# Side-chain choices in a minibinder against YkuD

A phenylalanine stands out among the arginines on the tail of this target, the L,D-peptidoglycan transpeptidase YkuD (ErfK/YbiS/YcfS/YnhG family) from Hyphomicrobiales. An 88-residue minibinder was modelled beside that tail, its fourth strand paired with a target strand and its third lying along the target's N-terminus. All structures and binding effects described here were computed, not measured.

Target sequence: MLPCALGKGGVTRAKCEGDGATPLGRFALGALYLRPDRGRRPRCGLPTRWMRPDDGWCDAPGDRLYNRPVRLPYPASHERMWRDDDVYDRVIDIRYNRGPIRPGRGSAIFMHLARPGFAPTAGCVALRRADLDRLLPRLGPGTLLVIGTDPRRFPLSRKQK

Starting binder sequence: MKIYNKNFVVIKDKERKEVDIYALAYVKDKGGVGIQLERIPISKLEDVDDDDLIKKILGIDEDEELSEELEEDIKNLKELLKELLKNN

The predicted pose of the binder on its target:
Amino acid sequence: MLPCALGKGGVTRAKCEGDGATPLGRFALGALYLRPDRGRRPRCGLPTRWMRPDDGWCDAPGDRLYNRPVRLPYPASHERMWRDDDVYDRVIDIRYNRGPIRPGRGSAIFMHLARPGFAPTAGCVALRRADLDRLLPRLGPGTLLVIGTDPRRFPLSRKQK
Amino acid sequence: MKIYNKNFVVIKDKERKEVDIYALAYVKDKGGVGIQLERIPISKLEDVDDDDLIKKILGIDEDEELSEELEEDIKNLKELLKELLKNN
Repeated sequence: MLPCALGKGGVTRAKCEGDGATPLGRFALGALYLRPDRGRRPRCGLPTRWMRPDDGWCDAPGDRLYNRPVRLPYPASHERMWRDDDVYDRVIDIRYNRGPIRPGRGSAIFMHLARPGFAPTAGCVALRRADLDRLLPRLGPGTLLVIGTDPRRFPLSRKQK
Repeated sequence: MKIYNKNFVVIKDKERKEVDIYALAYVKDKGGVGIQLERIPISKLEDVDDDDLIKKILGIDEDEELSEELEEDIKNLKELLKELLKNN
């Protein structure tokens, strides 16, 4: 059993920007972003990109780059991806609201490292470093991530590409 | 056929002759996440007693010292895969 942290708003089918909830559903994984200064590159089948100190992720619902990577400084609301802590030493885009992007439905939902004690996230899925690094070699473009309220009822059928 | 325990979900797809294996991560009373680990041919189920197969699926190195959690993961995945084999 892998301990994890989820959004402080729980799991929701009706996610909105700022609600602190983790989206219920089935997701393909996007790119893995890595801090180049935080150890060796782990093996992974996902497209892998080195994080830069000026990487941001726009979370302003009305912005033309909403829920997309941006270069800092950026005038609209955003996350700074290059953090002072280690939480974003590994970041996987779980592709929530990434195609097509719907304004206000939520942004910047990642899989990343957990804080000590598994403090709730603002909507991301957080795992221990050792657990995430063990998974990385098994992840690739075809990997399915399923988020739900009951593991017995997870929608595991492969209806989507 | 889908079977599961607290650690894993495994799904036998007879049409494609494959087994899908998911790890479960969850937070009590809030929800959980299934993360696809591997897809193997059904024919590999006959090798389920081979710890090297189970370790490979779980991403455990051959030399790695096993924690109690990893030993439990190996045991729990073996049990599910053995159950799938019996229910051919």

Each design introduced mutations into the running best, initially the starting binder.

## 1. Position 34

Mutating glycine 34 to methionine raised computed binding. On the fourth strand, the binder's Gly34 had offered only a backbone hydrogen bond to target Val146. Methionine kept that bond and settled against target Val146 and Phe154, probably helping by covering nonpolar surface with a flexible chain. This design became the running best.

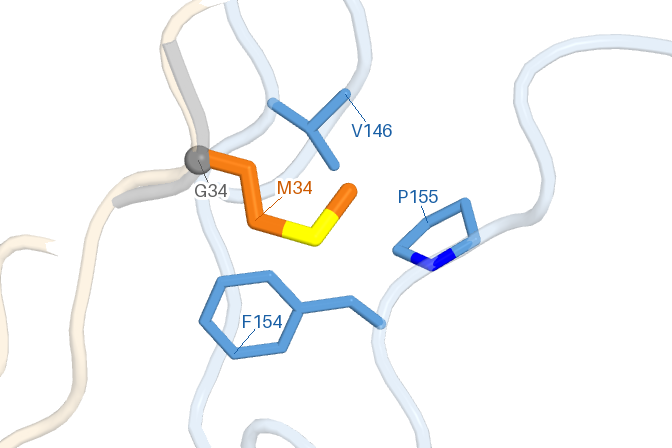
Glycine 34 to methionine, with the old residue gray, the new one orange, and target Val146, Phe154 and Pro155 blue. In every panel, a dashed line is a polar contact in that particular model; the text follows the consensus of the predictions, so the two can differ.

## 2. Position 34

With methionine 34 changed to glutamate, computed binding went down. Glutamate preserved methionine's contacts and added a salt bridge to target Arg153, but the binder's Lys2 now lay near that like charge and lost a hydrogen bond. Placing a carboxylate against nonpolar groups may have cost more than the bridge returned. Met34 stayed.

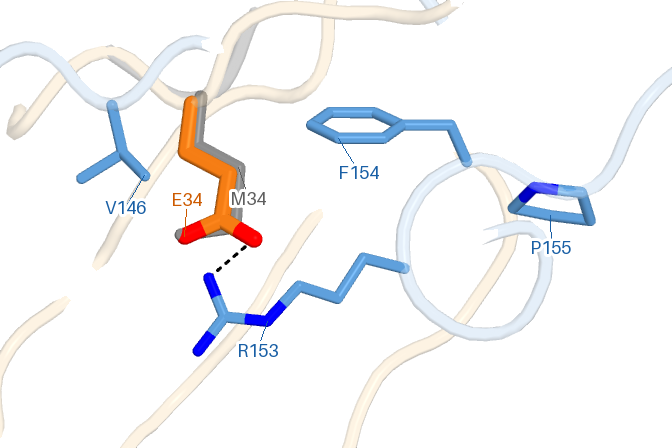
Methionine 34 to glutamate, beside target Val146, Arg153 and Phe154.

## 3. Position 6

Changing lysine 6 to phenylalanine made the modelled interface deteriorate sharply. The loop lysine had rested against target Met1. The variant could not be placed reliably on the target, so no new contacts could explain the drop, and it was discarded.

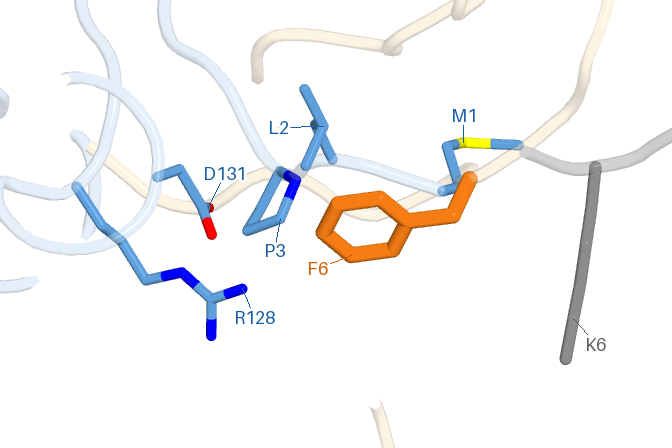
Lysine 6 to phenylalanine, overlaid on the earlier design's pose near target Met1, Leu2 and Pro3.

## 4. Positions 58 and 60

Together, leucine 58 to tyrosine and isoleucine 60 to asparagine underperformed badly in silico. Both original residues, in the second helix and the following loop, had grazed target Arg134. Tyrosine pressed closer, while asparagine made no lasting contact, and the intervening binder Gly59 lost its backbone hydrogen bond to that arginine. The pair may have disturbed the binder's local packing, and neither was kept.

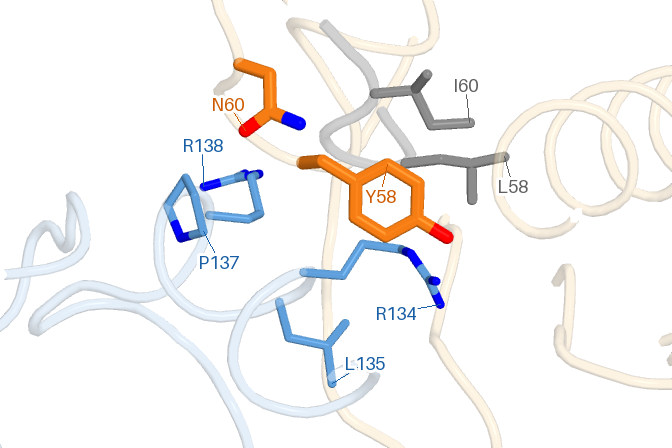
Leucine 58 to tyrosine and isoleucine 60 to asparagine, near target Arg134 and Arg138.

## 5. Positions 7 and 27

Asparagine 7 to valine, combined with valine 27 to alanine, was expected to reduce affinity greatly. The loop asparagine had hydrogen-bonded to the backbone of target Met1, and the third-strand valine had touched target Cys4 and Leu6. Losing either the polar group or the bulk could have mattered, but no dependable pose emerged. Both mutations were dropped.

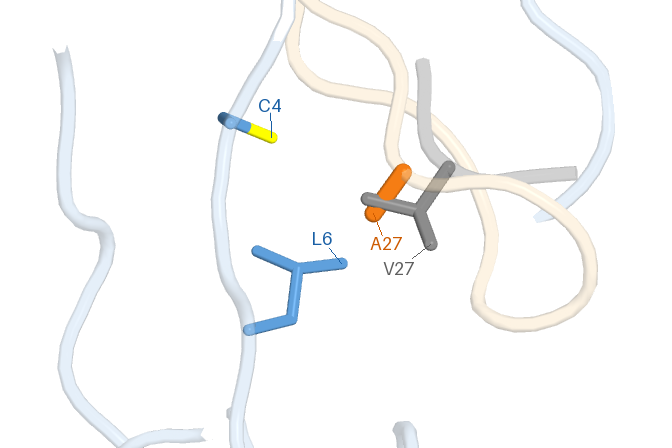
Valine 27 to alanine, beside target Cys4 and Leu6.

## 6. Position 26

Computed binding fell steeply on mutating tyrosine 26 to phenylalanine. This third-strand tyrosine had lain against target Met1 and Pro151 and hydrogen-bonded to the backbone of target Thr149. Its hydroxyl may have mattered in this particular binder, although the variant's uncertain placement left that untested. Tyrosine was retained.

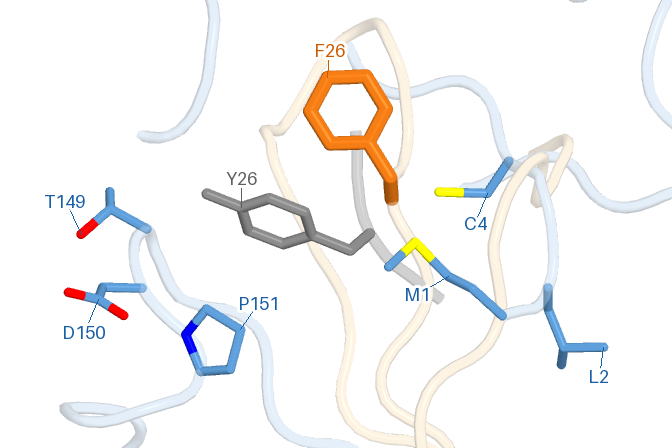
Tyrosine 26 to phenylalanine, overlaid on the earlier design's pose near target Met1, Thr149 and Pro151.

## 7. Position 32

The modelled interface improved when glycine 32 was changed to phenylalanine. The backbone hydrogen bond from this fourth-strand position to target Gly148 survived, and the ring spread across target Val146, Gly148, Thr149, Asp150, Pro151 and Phe154. A side chain here plausibly filled empty space or steadied the strand, since glycine is unusually flexible. Phe32 joined Met34 in the running best.

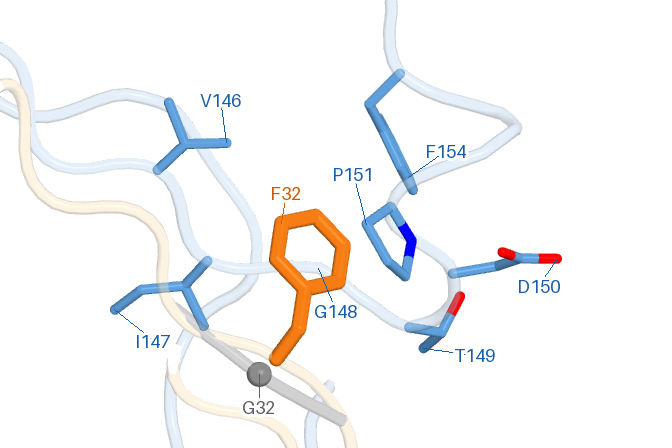
Glycine 32 to phenylalanine, among target Val146, Gly148, Pro151 and Phe154.

## 8. Position 36

Glutamine 36 to histidine left computed binding about level. Histidine maintained the fourth strand's backbone pairing and packing with target Leu144, but lost glutamine's additional hydrogen bond to that residue. That bond apparently contributed little, and the running best stood.

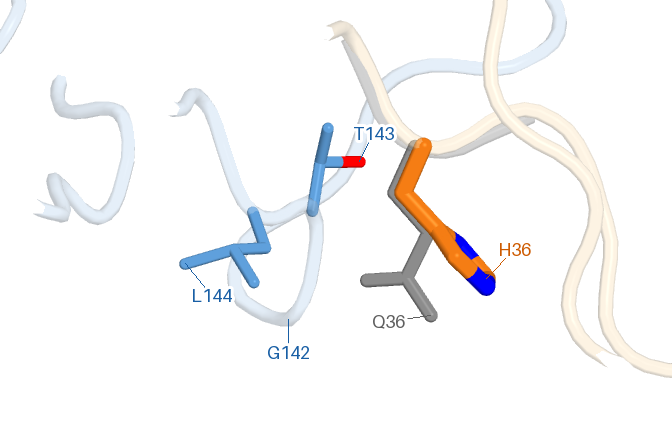
Glutamine 36 to histidine, beside target Gly142, Thr143 and Leu144.

## 9. Position 69

The mutation of glutamate 69 to isoleucine underperformed in silico. From the third helix, glutamate had formed a salt bridge with target Arg128, despite the nearby negative charge of target Asp131. Isoleucine found no stable partner, and binder Gly59 lost its hydrogen bond to target Arg134. The acid seemed useful on balance and stayed.

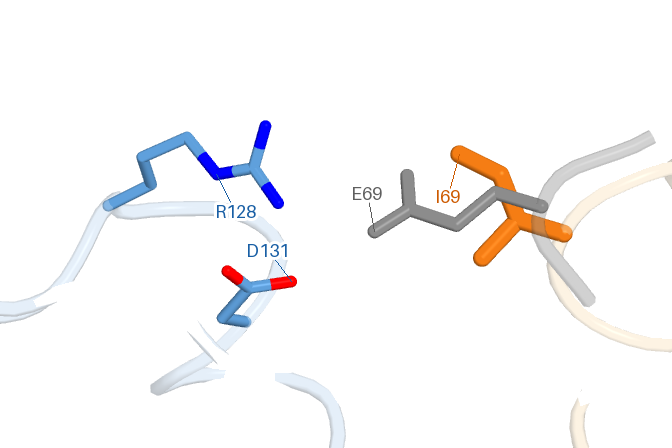
Glutamate 69 to isoleucine, near target Arg128 and Asp131.

## 10. Position 57

Shortening isoleucine 57 to valine was expected to leave affinity essentially unchanged. Either side chain, on the second helix, only brushed target Arg138, so there was probably little contact to lose. The mutation was not carried forward.

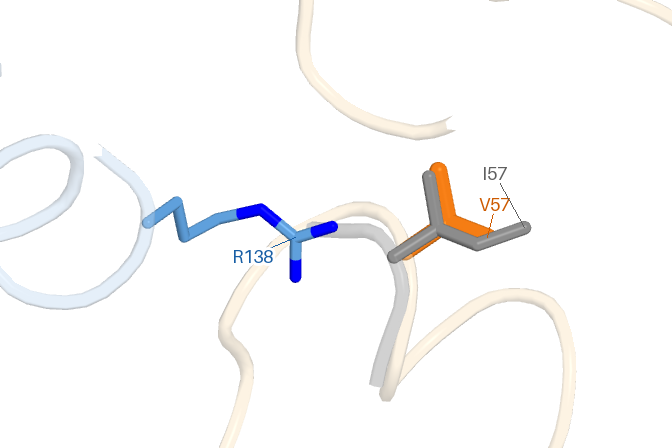
Isoleucine 57 to valine, near target Arg138.

## 11. Positions 25 and 34

A design combining alanine 25 to phenylalanine with methionine 34 to glycine outperformed the running best in silico. On the third strand, alanine had reached only target Leu2 and Cys4, whereas the ring also met target Pro3, Leu127, Asp131 and Leu135. Glycine kept the backbone bond to target Val146 but gave up methionine's packing, by then against target Leu156. Filling the largely nonpolar pocket was the likelier source of the gain, though neither mutation was tested alone here. Both were carried forward.

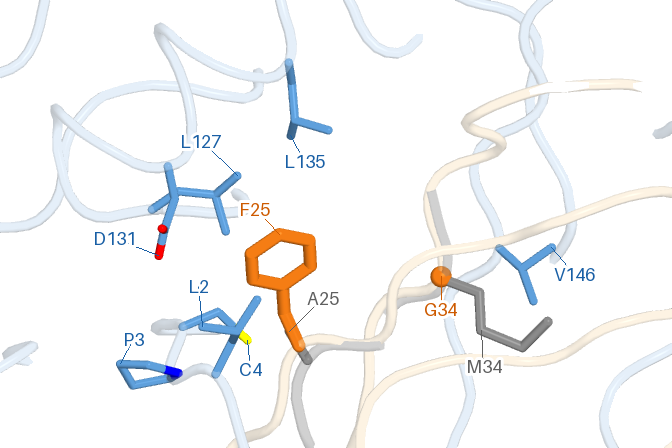
Alanine 25 to phenylalanine and methionine 34 to glycine, with target Leu2, Leu127, Leu135 and Val146.

## 12. Positions 22 and 35

After tyrosine 22 to leucine and isoleucine 35 to tryptophan, the modelled interface deteriorated severely. On the third strand, leucine touched target Val146 in place of Leu144 and Phe154. On the fourth, tryptophan kept target Leu135 but exchanged Met111 and Leu145 for Thr143, suggesting that it was too bulky for isoleucine's niche. Either change could have been responsible, and both were discarded.

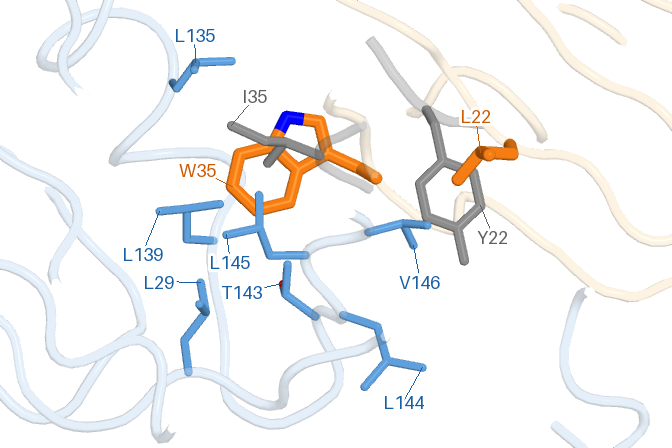
Isoleucine 35 to tryptophan and tyrosine 22 to leucine, with target Leu135, Thr143, Leu144 and Val146.

## 13. Positions 31 and 73

Glycine 31 to alanine and aspartate 73 to lysine were together expected to enhance affinity. Alanine, like glycine before it on the fourth strand, only skimmed target Leu6, Val11, Gly148 and Thr149. On the third helix, where aspartate had made no persistent contact, lysine's long chain reached target Leu2, albeit near the like-charged target Arg134. Binder Val33 also gained contact with target Leu6. The added packing may explain the result, and the pair entered the running best.

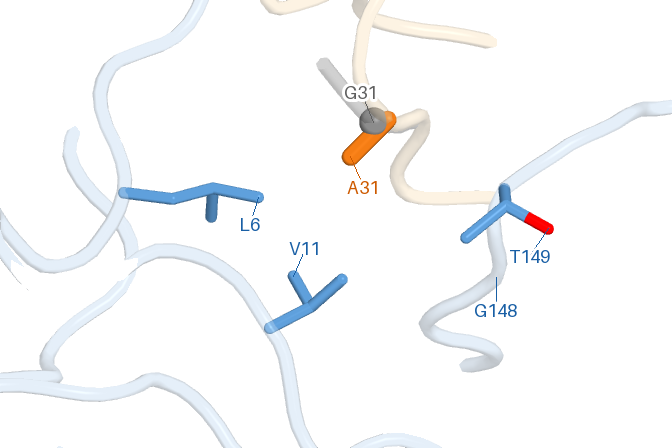
Glycine 31 to alanine, near target Leu6, Val11, Gly148 and Thr149.

## 14. Positions 4 and 32

With tyrosine 4 to tryptophan and phenylalanine 32 to glutamine, computed binding held steady. On the first strand, tryptophan kept target Arg152 but lost Pro151. Glutamine surrendered the ring's broad packing, instead touching target Leu6 and adding a hydrogen bond to the backbone of target Gly148. These gains and losses may have cancelled, and the running best was unchanged.

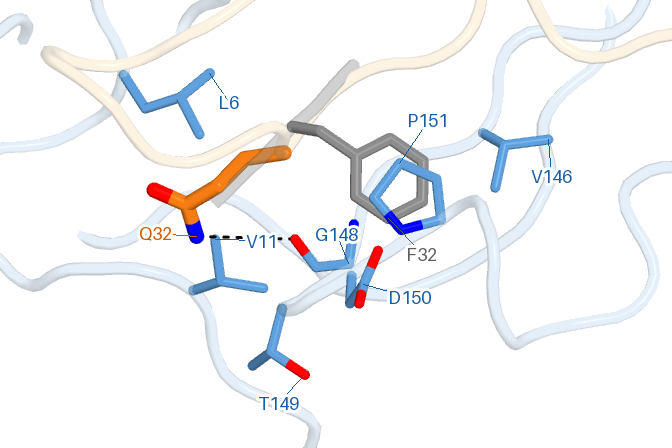
Phenylalanine 32 to glutamine, among target Leu6, Gly148 and Pro151.

## 15. Positions 26 and 37

Pairing tyrosine 26 to phenylalanine with leucine 37 to phenylalanine roughly matched the running best in silico. Binder Phe26 preserved the packing on target Met1 and Pro151 and the backbone bonds to target Leu2 and Cys4. Binder Phe37 leaned on target Leu135 and Arg138, which leucine had hardly reached. Unlike in design 6, the tyrosine had no bond to target Thr149 to lose, perhaps explaining the tolerance, though Phe37 could also have compensated. Neither mutation was adopted.

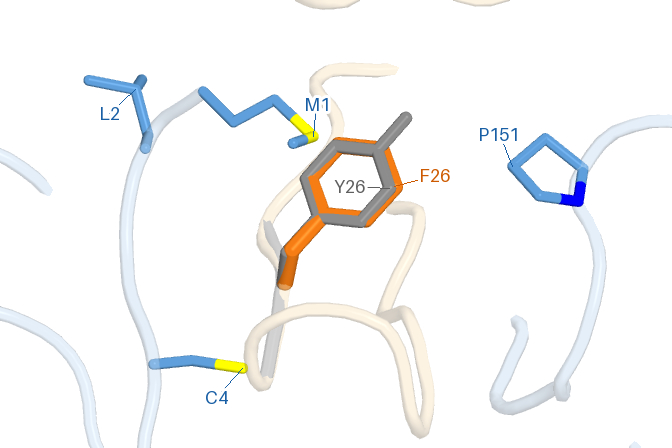
Tyrosine 26 to phenylalanine, beside target Met1, Leu2, Cys4 and Pro151.

## 16. Positions 25 and 34

Phenylalanine 25 to tryptophan, alongside glycine 34 to isoleucine, sent computed binding far down. Tryptophan stayed in the pocket and hydrogen-bonded to target Asp131, while isoleucine added contact with target Phe154. However, binder Tyr26 lost its backbone bond to target Cys4, and binder Val27 and Val33 lost packing. The extra bulk may have displaced the strands, and the pair was rejected.

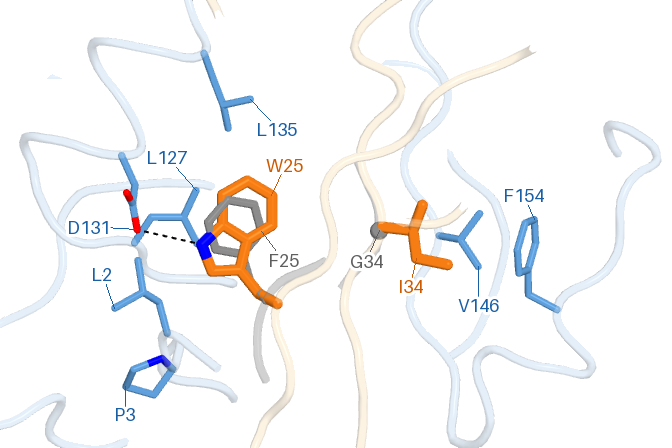
Phenylalanine 25 to tryptophan and glycine 34 to isoleucine, with target Leu127, Asp131, Val146 and Phe154.

## 17. Positions 32 and 33

Mutating phenylalanine 32 to tyrosine and valine 33 to tyrosine was expected to reduce affinity drastically. Binder Tyr32 lost the broad packing and the backbone bond to target Gly148. Valine had nestled against target Leu6, Val125 and Leu145, whereas its replacement merely grazed target Val146. A ring too large for valine's space may have lifted this end of the strand, although the mutations were not separated. Neither was kept.

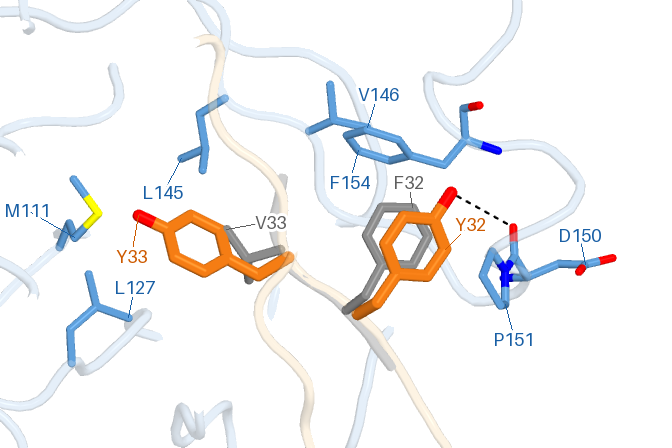
Phenylalanine 32 to tyrosine and valine 33 to tyrosine, near target Leu145, Val146 and Pro151.

## 18. Positions 35 and 64

The design carrying isoleucine 35 to methionine and glutamate 64 to tyrosine underperformed by a wide margin in silico. Methionine retained isoleucine's partners and added target Leu29 and Leu139, but tyrosine forfeited the loop's salt bridge to target Arg134. Binder Gly59 lost its bond to that arginine too. These losses may have outweighed the added packing, though methionine could share the blame. Both mutations were left behind.

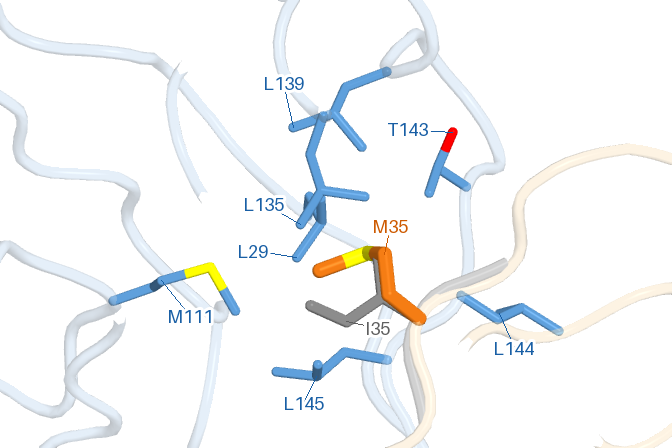
Isoleucine 35 to methionine, among target Leu29, Met111, Leu135, Leu139 and Leu145.

## What the target wants from a binder

Design 13 was the overall best, far outperforming the start in silico. It differed from the starting binder by Phe25, Ala31, Phe32 and Lys73.

Final binder sequence: MKIYNKNFVVIKDKERKEVDIYALFYVKDKAFVGIQLERIPISKLEDVDDDDLIKKILGIDEDEELSEELEEKIKNLKELLKELLKNN

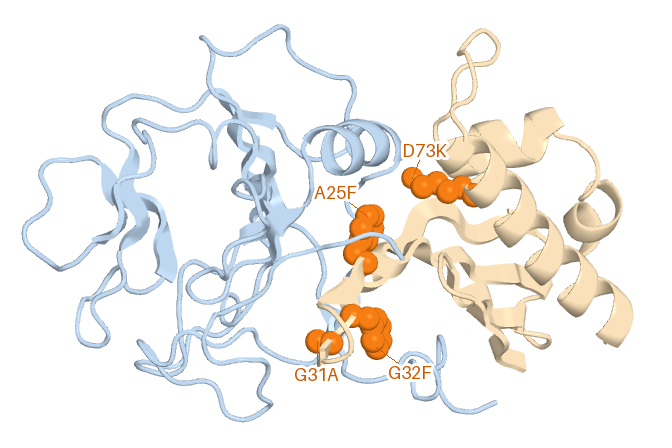
The final complex, with the target pale blue, the binder pale orange, and side chains that differ from the start as orange spheres.

The predictions favored an interface built on backbone pairing, from binder positions 32, 34 and 36 to target Gly148, Val146 and Leu144, and from binder position 26 to the target's N-terminus. On that frame, they favored phenylalanine at 25, facing target Leu127 and Leu135, with aromatic residues retained at 22 and 26 and valine at 27. Position 32 did better with phenylalanine than glycine, although glutamine served in one paired design. Position 34 accommodated methionine or glycine, depending on its surroundings.

Around the edge, the predictions favored keeping binder Glu64 and Glu69 opposite target Arg134 and Arg128, leaving binder Lys6 and Asn7 intact, and taking Ala31 and Lys73 together. They argued against glutamate at 34 and, on the less certain evidence of paired mutations, against tryptophan at 25, large rings in place of the compact, branched Val33 and Ile35, and polar replacements flanking Gly59. Added contacts were a poor bargain when backbone hydrogen bonds or salt bridges were lost along with them.